Client: The site I want to cover on this target, a DUF1257 domain-containing protein from Bacillota, asks for two things at once. Part of it is a greasy helical face that wants to be buried, and beside that runs a strand whose backbone is open to pairing. Charged side chains of both signs surround them. The binder is an 87-residue minibinder that brings a long helix and a strand of its own.
Target sequence: MSVITSYRTRIKLSPQKNVEGRVDPTWLLMEEAVEVTAQELGGRVTGHIVDAFGRQVRCPFALVTPDFPRGVGVKVGPDGDVTFIYDHYDQEGRGYRRIAAETAERIVQNYTALAVAKALADMDYSVEVEETRQEDTRTRAVVVRGTL
Starting binder sequence: MRRLTYEERIARLEEMIEETPEDDEEFRRMLERRLRRLKRRVEVLKRFERIMSSIEPFVDVVLEESDDEDELVVRIYQRNPELEEER

Here is the predicted structure of the unmutated complex.
Amino acid sequence: MSVITSYRTRIKLSPQKNVEGRVDPTWLLMEEAVEVTAQELGGRVTGHIVDAFGRQVRCPFALVTPDFPRGVGVKVGPDGDVTFIYDHYDQEGRGYRRIAAETAERIVQNYTALAVAKALADMDYSVEVEETRQEDTRTRAVVVRGTL
Amino acid sequence: MRRLTYEERIARLEEMIEETPEDDEEFRRMLERRLRRLKRRVEVLKRFERIMSSIEPFVDVVLEESDDEDELVVRIYQRNPELEEER
């Protein structure tokens, strides 16, 4: 059985990936966010996800991790709306629904940090980005520090 | 004592610049530099608000105000998984 879900976000990319032969900055930020997330989770980026039957579903970016080998895909709608797609069918109780959602949320966190960093850099701040983890809550935080 | 809003701080600096004698160019230049930095911080906050309007409900974003007007710190948190949001 296959349970493909769309995890909607409020993130908007440029509706066109390429303008005048150059990749739009919002698409570059999303690609970087997926790549950073892949490095953090020991995964890789591909151009498709896999459903529970092993069939491929194409998307601009997909993150495949050891904990979720089917992959979490990024789809971009005609008006630039970003949606995560994945098949979380879970006969064996592996926690796929939660793992996939948490993976998508981590991509959003990394994208947000990169977008903030870019906004500060565009305003001439010197920018540092780092990851921390709050010991008392185990909450992951990404910290963007801008200095003039 | 209450802290002034960014708008109030801008207005106060503009007033101080107008009150600065024409021959005190060093002090006037110092005030103008502070005003530019403060206005820049307001612009960053406006851009930040626009970015955040597109990222609900997945993260919490906290702007940390610093006494150093040249520094801004933004913390981006994952939501607490034990306290699910109503979405």
How far can the answers be trusted?

Consultant: Every structure and every verdict here is computed, not measured, so whether any of these designs really binds is unknown. The starting design is the first parent. Each variant is compared with the current parent and replaces it only if it is predicted to bind better.

Client: Take Phe48Arg + Glu56Ile + Phe58Tyr + Val74Pro. Is the result a stronger or weaker binder?

Consultant: Much weaker, by prediction, so the parent stays. In the parent, Phe48 on helix 2 and Val74 on strand 2 both pack on the target's Val116, and Val74 also pairs backbone to backbone with the target's Val144. Phe58, in a loop, covers the target's Tyr7, Arg8, Thr9, Glu105 and Val108, while Glu56 sits near its Arg10. The variant has no reliable modelled pose, so its new contacts can't be read. Proline lacks the backbone hydrogen that strand pairing uses, which may contribute, but four replacements came together.

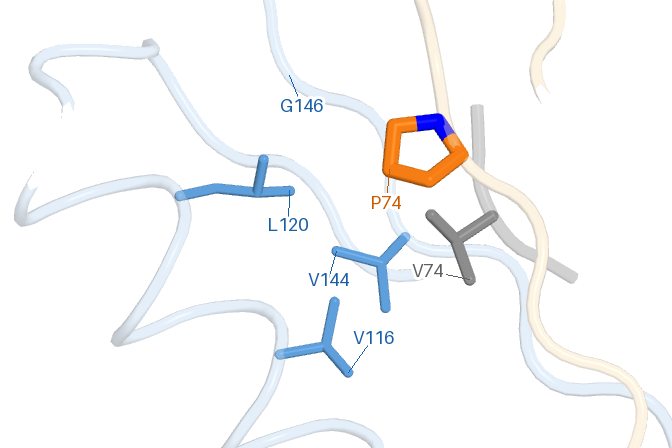
Val74Pro in the binder, old side chain gray and new one orange, with the target's Val116, Leu120, Val144 and Gly146 in blue. In every panel, a dashed line is a polar contact in that particular model; some don't hold up in repeat predictions, and the text doesn't count them.

Client: How would you rate Phe58His + Asp70Tyr + Leu72Tyr + Val74Tyr?

Consultant: Harmful, most likely, and the parent is kept. Asp70 and Leu72 pair through their backbones with the target's Leu148 and Gly146, and Leu72 also packs on its Tyr125. Phe58 and Val74 hold the contacts already described. The model again gives no dependable placement. Tyrosine is much bulkier than leucine or valine, so crowding along the strand is a plausible cause, though the blame can't be divided.

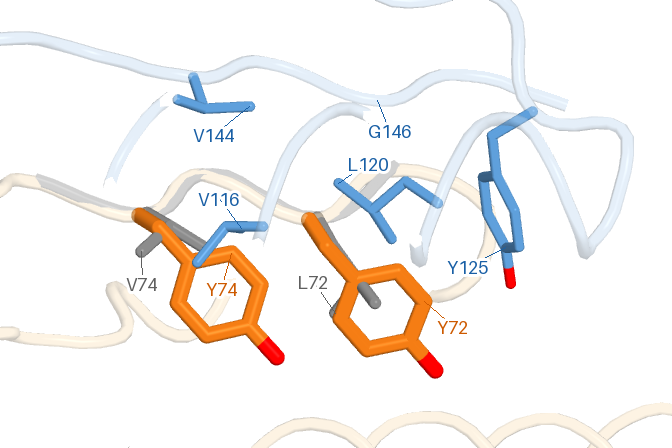
Leu72Tyr and Val74Tyr in the binder, with the target's Val116, Leu120, Tyr125, Val144 and Gly146.

Client: Does Leu72Ala alone make this a better binder?

Consultant: No, it's predicted to be no different, and the parent stands. Ala72 still packs on the target's Tyr125 and keeps the backbone pairing with its Gly146. The only loss is elsewhere, where the binder's Tyr77 lets go of the target's Thr139. The larger side chain seems to add little here.

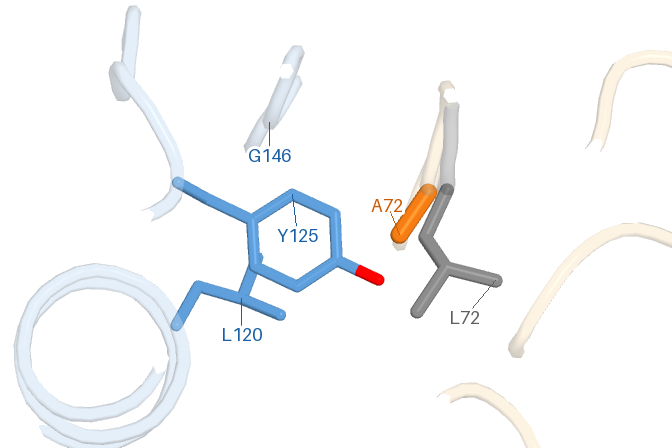
Leu72Ala in the binder, with the target's Leu120, Tyr125 and Gly146.

Client: For Val59Gln + Glu71Tyr + Val74Phe + Ile76Thr, which way does binding move?

Consultant: Downward: predicted binding deteriorates, and the parent is unchanged. Val59 packs on the target's Gln109, and Glu71 forms a salt bridge with its Arg145. Ile76 packs on the target's Gln109, Thr112 and Ala113 and makes backbone bonds to Gln109 and Val142. None of the new contacts can be read with confidence. Tyrosine has no negative charge to offer Arg145, which may be part of the cost, but the set doesn't isolate it.

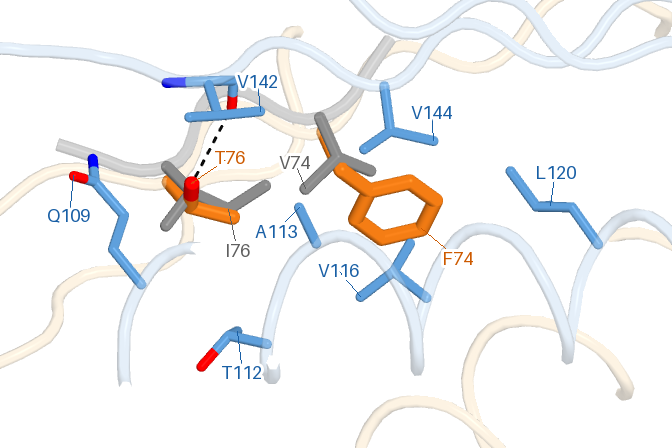
Ile76Thr and Val74Phe in the binder, with the target's Gln109, Thr112, Ala113, Val116, Leu120, Val142 and Val144.

Client: If Glu43Asn + Val61His + Ile76Tyr + Tyr77Val were made, would the binder be stronger or weaker?

Consultant: Weaker, and by a wide margin in the predictions; the parent remains. Glu43 packs on the target's Met123, Val61 lies close to its Thr112, and Tyr77 packs on its Thr139 and Ala141. Ile76 has the role just described. The modelled pose is too uncertain to show what replaces these contacts. Losing the aromatic ring at 77 could matter, but it is one change of four.

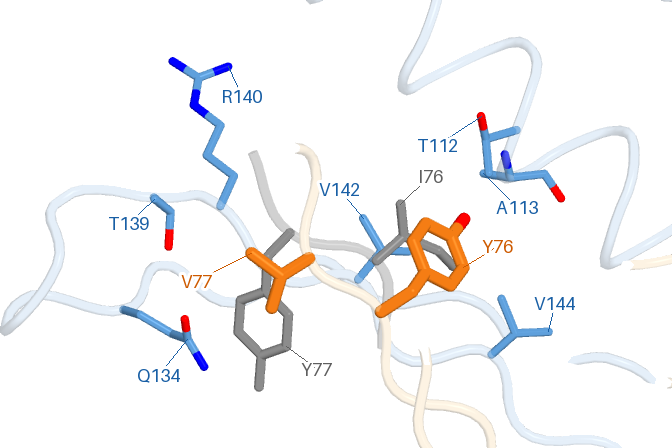
Ile76Tyr and Tyr77Val in the binder, with the target's Thr112, Ala113, Gln134, Thr139, Arg140, Val142 and Val144.

Client: Rate Glu25Gly + Arg40Lys + Ser54Glu + Val73Ile.

Consultant: Neutral, most likely, so the parent carries on. On helix 2, Arg40 packs on the target's Tyr125 and Leu148. Lys40 instead packs on Met123 and Tyr125, bonds to the backbone of Met123 and forms a salt bridge with Asp124, all on the target. Residue 25 has no steady contact either way, residue 54 stays at the margin near the target's Arg10, and residue 73 packs on its Arg145 as before. The new salt bridge brings no predicted gain in this combination.

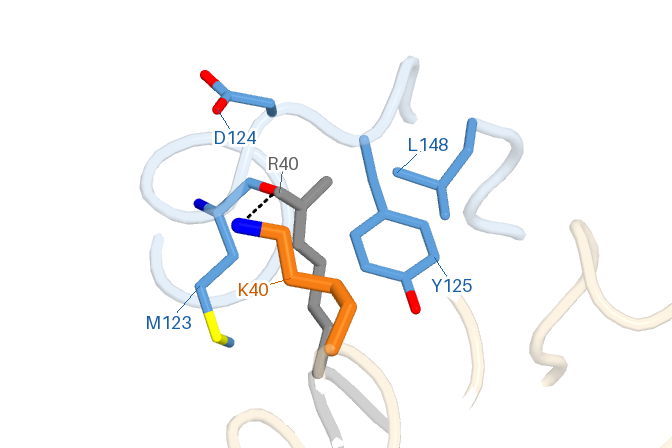
Arg40Lys in the binder, with the target's Met123, Asp124, Tyr125 and Leu148.

Client: Does Ile55Thr, near the end of helix 2, make a better binder?

Consultant: Yes, it's predicted to, and this variant becomes the parent. Ile55 packs on the target's Thr112; Thr55 packs on both Val108 and Thr112, and the binder's Val59 now reaches Thr112 too. A smaller, partly polar side chain probably suits this mixed surface better.

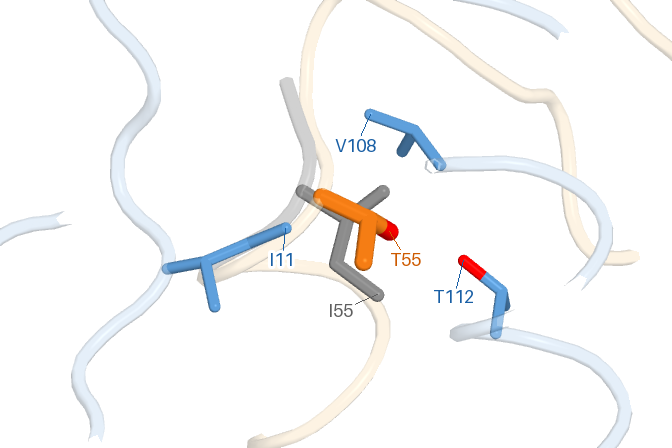
Ile55Thr in the binder, with the target's Ile11, Val108 and Thr112.

Client: And Glu82Ile, on helix 3: which direction?

Consultant: Upward: predicted binding improves, and the variant is the new parent. Glu82 only skims the target's Arg97 and Ala101. Ile82 packs on the target's Tyr7, Ala101 and Glu105, and its backbone bonds to Glu105. Removing a negative charge close to Glu105 while adding greasy surface likely explains the gain.

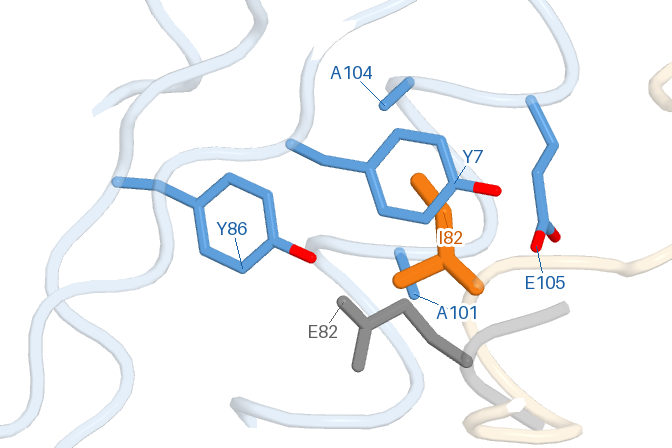
Glu82Ile in the binder, with the target's Tyr7, Tyr86, Ala101, Ala104 and Glu105.

Client: Would Glu56Asp be stronger or weaker?

Consultant: Weaker, by prediction, and the parent is kept. Glu56 forms a salt bridge with the target's Arg10, whereas Asp56 comes near it without holding on. The charge is the same, so the shorter side chain is the likely reason.

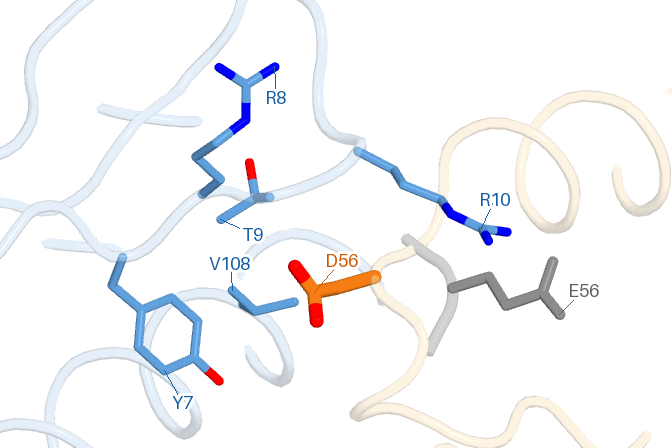
Glu56Asp in the binder, with the target's Tyr7, Arg8, Thr9, Arg10 and Val108.

Client: How do you rate Arg37Asn + Arg79Lys?

Consultant: Beneficial, most likely, and the pair goes into the parent. Arg37, on helix 2, has no steady contact, while Asn37 packs on the target's Leu148. Residue 79 stays at the edge near the target's Glu105. Elsewhere the binder's Arg40 gains a salt bridge with the target's Asp124, and its Phe48 gains packing on Ala119. An uncharged side chain may sit more easily against Leu148, but the two replacements aren't separated.

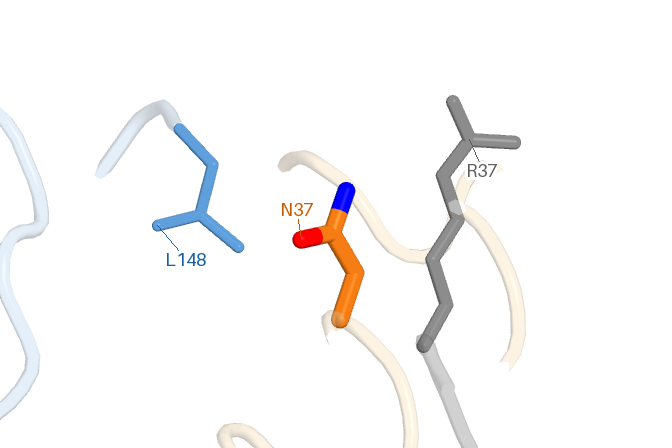
Arg37Asn in the binder, with the target's Leu148.

Client: Does Val59Asn + Gln78Asp make it better?

Consultant: No, a much worse one in the predictions, and the parent stays. Val59 packs on the target's Gln109 and Thr112; Asn59 trades that for a hydrogen bond to Thr112. Residue 78 keeps its backbone pairing with the target's Arg140, but Asp78 stops packing there and puts a negative charge near Glu105. That repulsion is a likely factor, though not an isolated one. Ile82 also loses its backbone bond to Glu105.

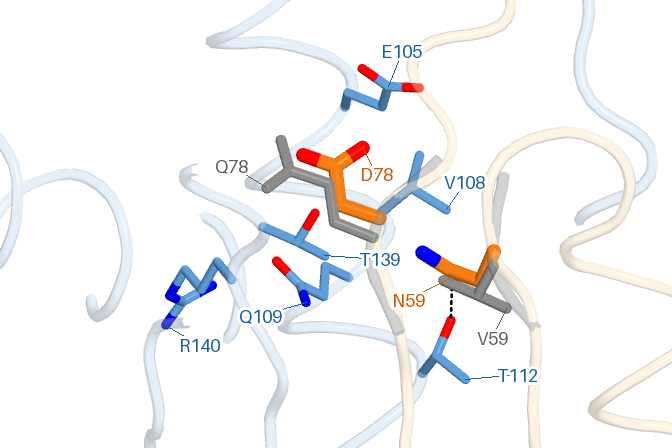
Gln78Asp and Val59Asn in the binder, with the target's Glu105, Val108, Gln109, Thr112, Thr139 and Arg140.

Client: Leu83Ile is a subtle swap on helix 3. Which direction?

Consultant: Downward: binding is predicted to deteriorate, so the parent holds. Leu83 packs on the target's Arg98, Ala101 and Glu102, with a backbone bond to Glu105. Ile83 gives all that up and packs on Tyr7 instead. Size and greasiness barely differ, so side-chain shape is probably what counts.

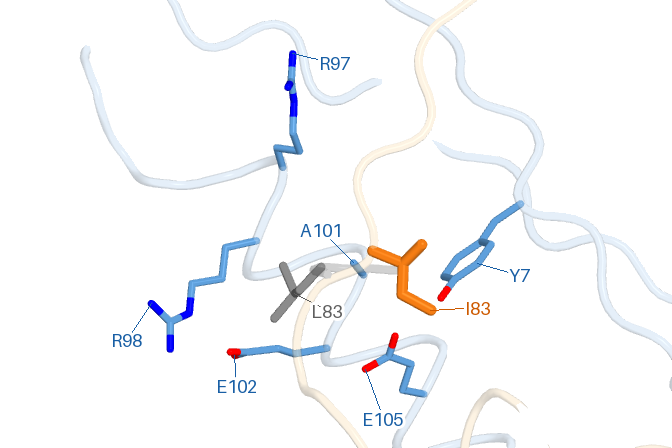
Leu83Ile in the binder, with the target's Tyr7, Arg97, Arg98, Ala101, Glu102 and Glu105.

Client: Glu18Ala + Asn37Asp + Arg40Lys + Val73Ile: stronger or weaker?

Consultant: Stronger, by prediction, and this variant becomes the parent. The contacts don't explain why. Residue 18 touches nothing on the target, Asp37 packs on Leu148 as Asn37 did, and Ile73 packs on Arg145 as Val73 did. Lys40 keeps Met123 and the salt bridge with Asp124 but drops Leu148. Two of these replacements, at 40 and 73, also sat in the earlier variant rated neutral.

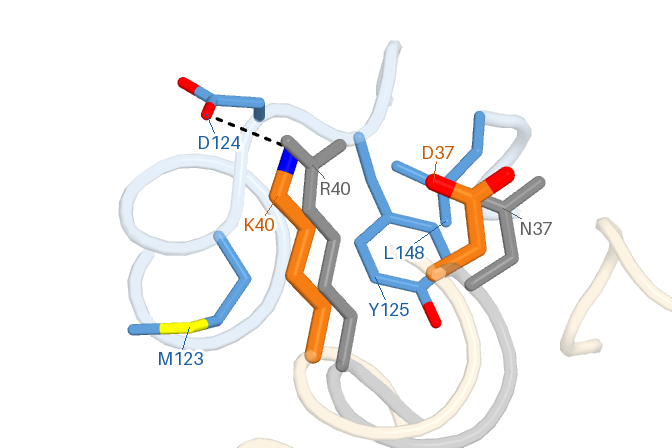
Arg40Lys and Asn37Asp in the binder, with the target's Met123, Asp124, Tyr125 and Leu148.

Client: Rate Pro57Ile + Ile73Leu + Ile82Glu + Glu86Arg.

Consultant: Harmful, most likely, and severely so; the parent is retained. Glu82 loses Ile82's packing on the target's Tyr7, Ala101 and Glu105 and its backbone bond to Glu105. Arg86 loses Glu86's salt bridge with the target's Arg97, whose charge it now shares. Ile57 packs on Arg10, and Leu73 adds Val143 to Arg145, without rescuing the design. The two charge changes look the likelier culprits, but the set can't prove it.

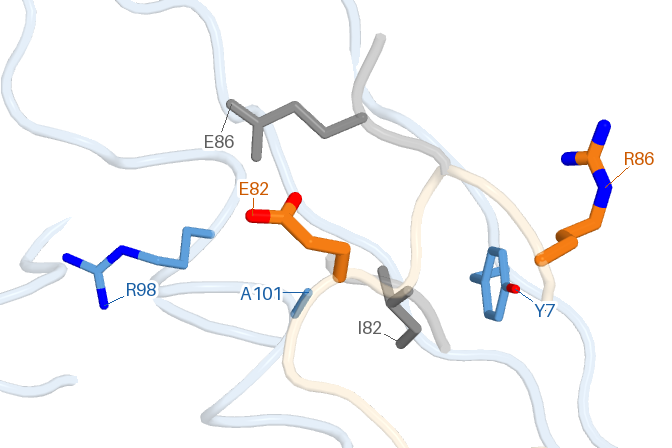
Ile82Glu and Glu86Arg in the binder, with the target's Tyr7, Arg98 and Ala101.

Client: Does Asp70Asn improve the binder?

Consultant: No, it's predicted to be no different, and the parent stays. The backbone pairing with the target's Leu148 survives, and Asn70 also packs on that residue. Since the pairing runs through the backbone, the side chain's charge seems to matter little.

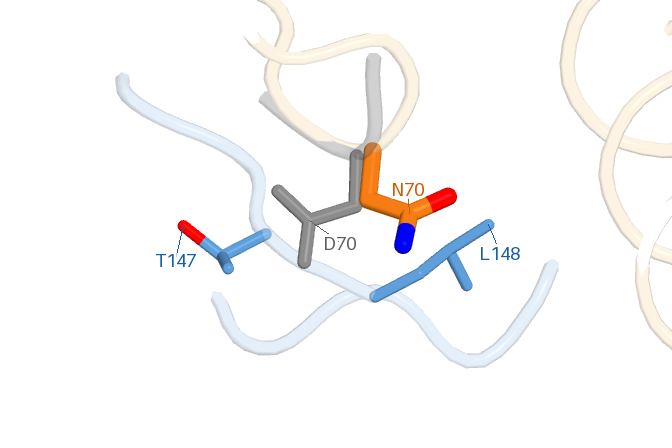
Asp70Asn in the binder, with the target's Thr147 and Leu148.

Client: And Tyr77Lys, on strand 2?

Consultant: Downward: predicted binding deteriorates, and the parent is unchanged. Tyr77 packs on the target's Gln134 and Ala141, while Lys77 keeps only Gln134. Lys40 picks up Leu148, which doesn't compensate. The loss of the aromatic ring is the probable reason.

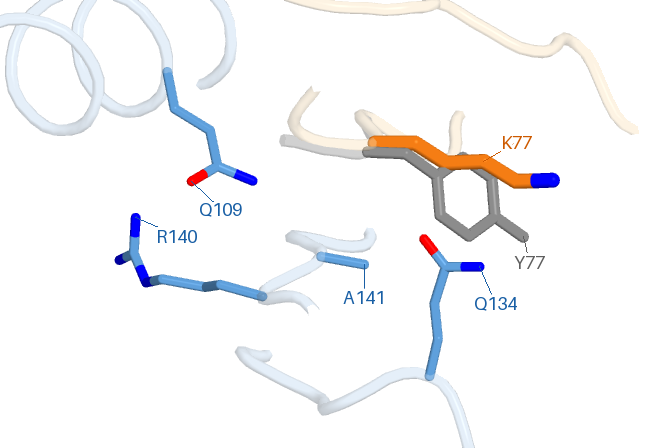
Tyr77Lys in the binder, with the target's Gln109, Gln134, Arg140 and Ala141.

Client: So which design comes out on top?

Consultant: The parent that now stands, predicted to bind far better than the starting design. It carries Glu18Ala, Arg37Asp, Arg40Lys, Ile55Thr, Val73Ile, Arg79Lys and Glu82Ile.
Final binder sequence: MRRLTYEERIARLEEMIAETPEDDEEFRRMLERRLRDLKKRVEVLKRFERIMSSTEPFVDVVLEESDDEDELIVRIYQKNPILEEER

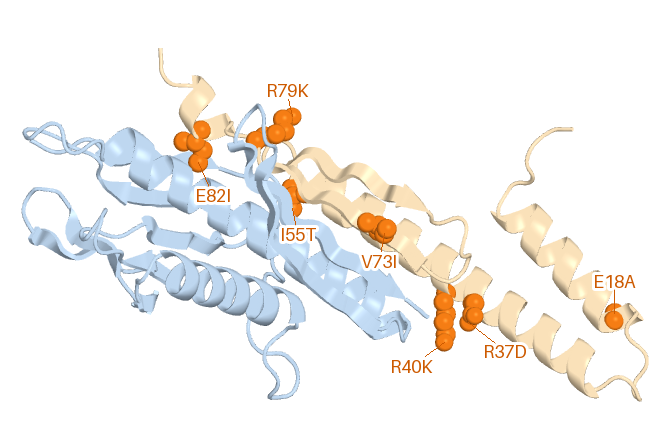
The whole final complex, target pale blue and binder pale orange, with the side chains that differ from the start as orange spheres.

Client: What does this target want from a binder?

Consultant: The predictions favor a greasy helix 2, with Val44, Phe48 and Ile51 covering the target's Ala115, Val116, Ala119, Leu120 and Met123, and a threonine at 55. Phe58 fills the area around Tyr7 and Val108. Strand 2 should keep its backbone pairing from residue 70 to 78. Proline or a bulky aromatic at 74 appears only in variants that do worse, always alongside other changes. The side chains at 70 and 72 are more forgiving, as Asn70 and Ala72 show, but 77 favors tyrosine.

On helix 3, isoleucine at 82 and leucine at 83 are each supported by a single replacement. Charges should answer the target's: Glu56 for Arg10, with aspartate too short, Glu71 for Arg145, Glu86 for Arg97, and a lysine or arginine at 40 for Asp124. The evidence at 71 and 86 comes only from combined changes. A small side chain at 37 fits beside Leu148. Best avoided is extra negative charge near Glu105, as with Glu82 and, less certainly, Asp78.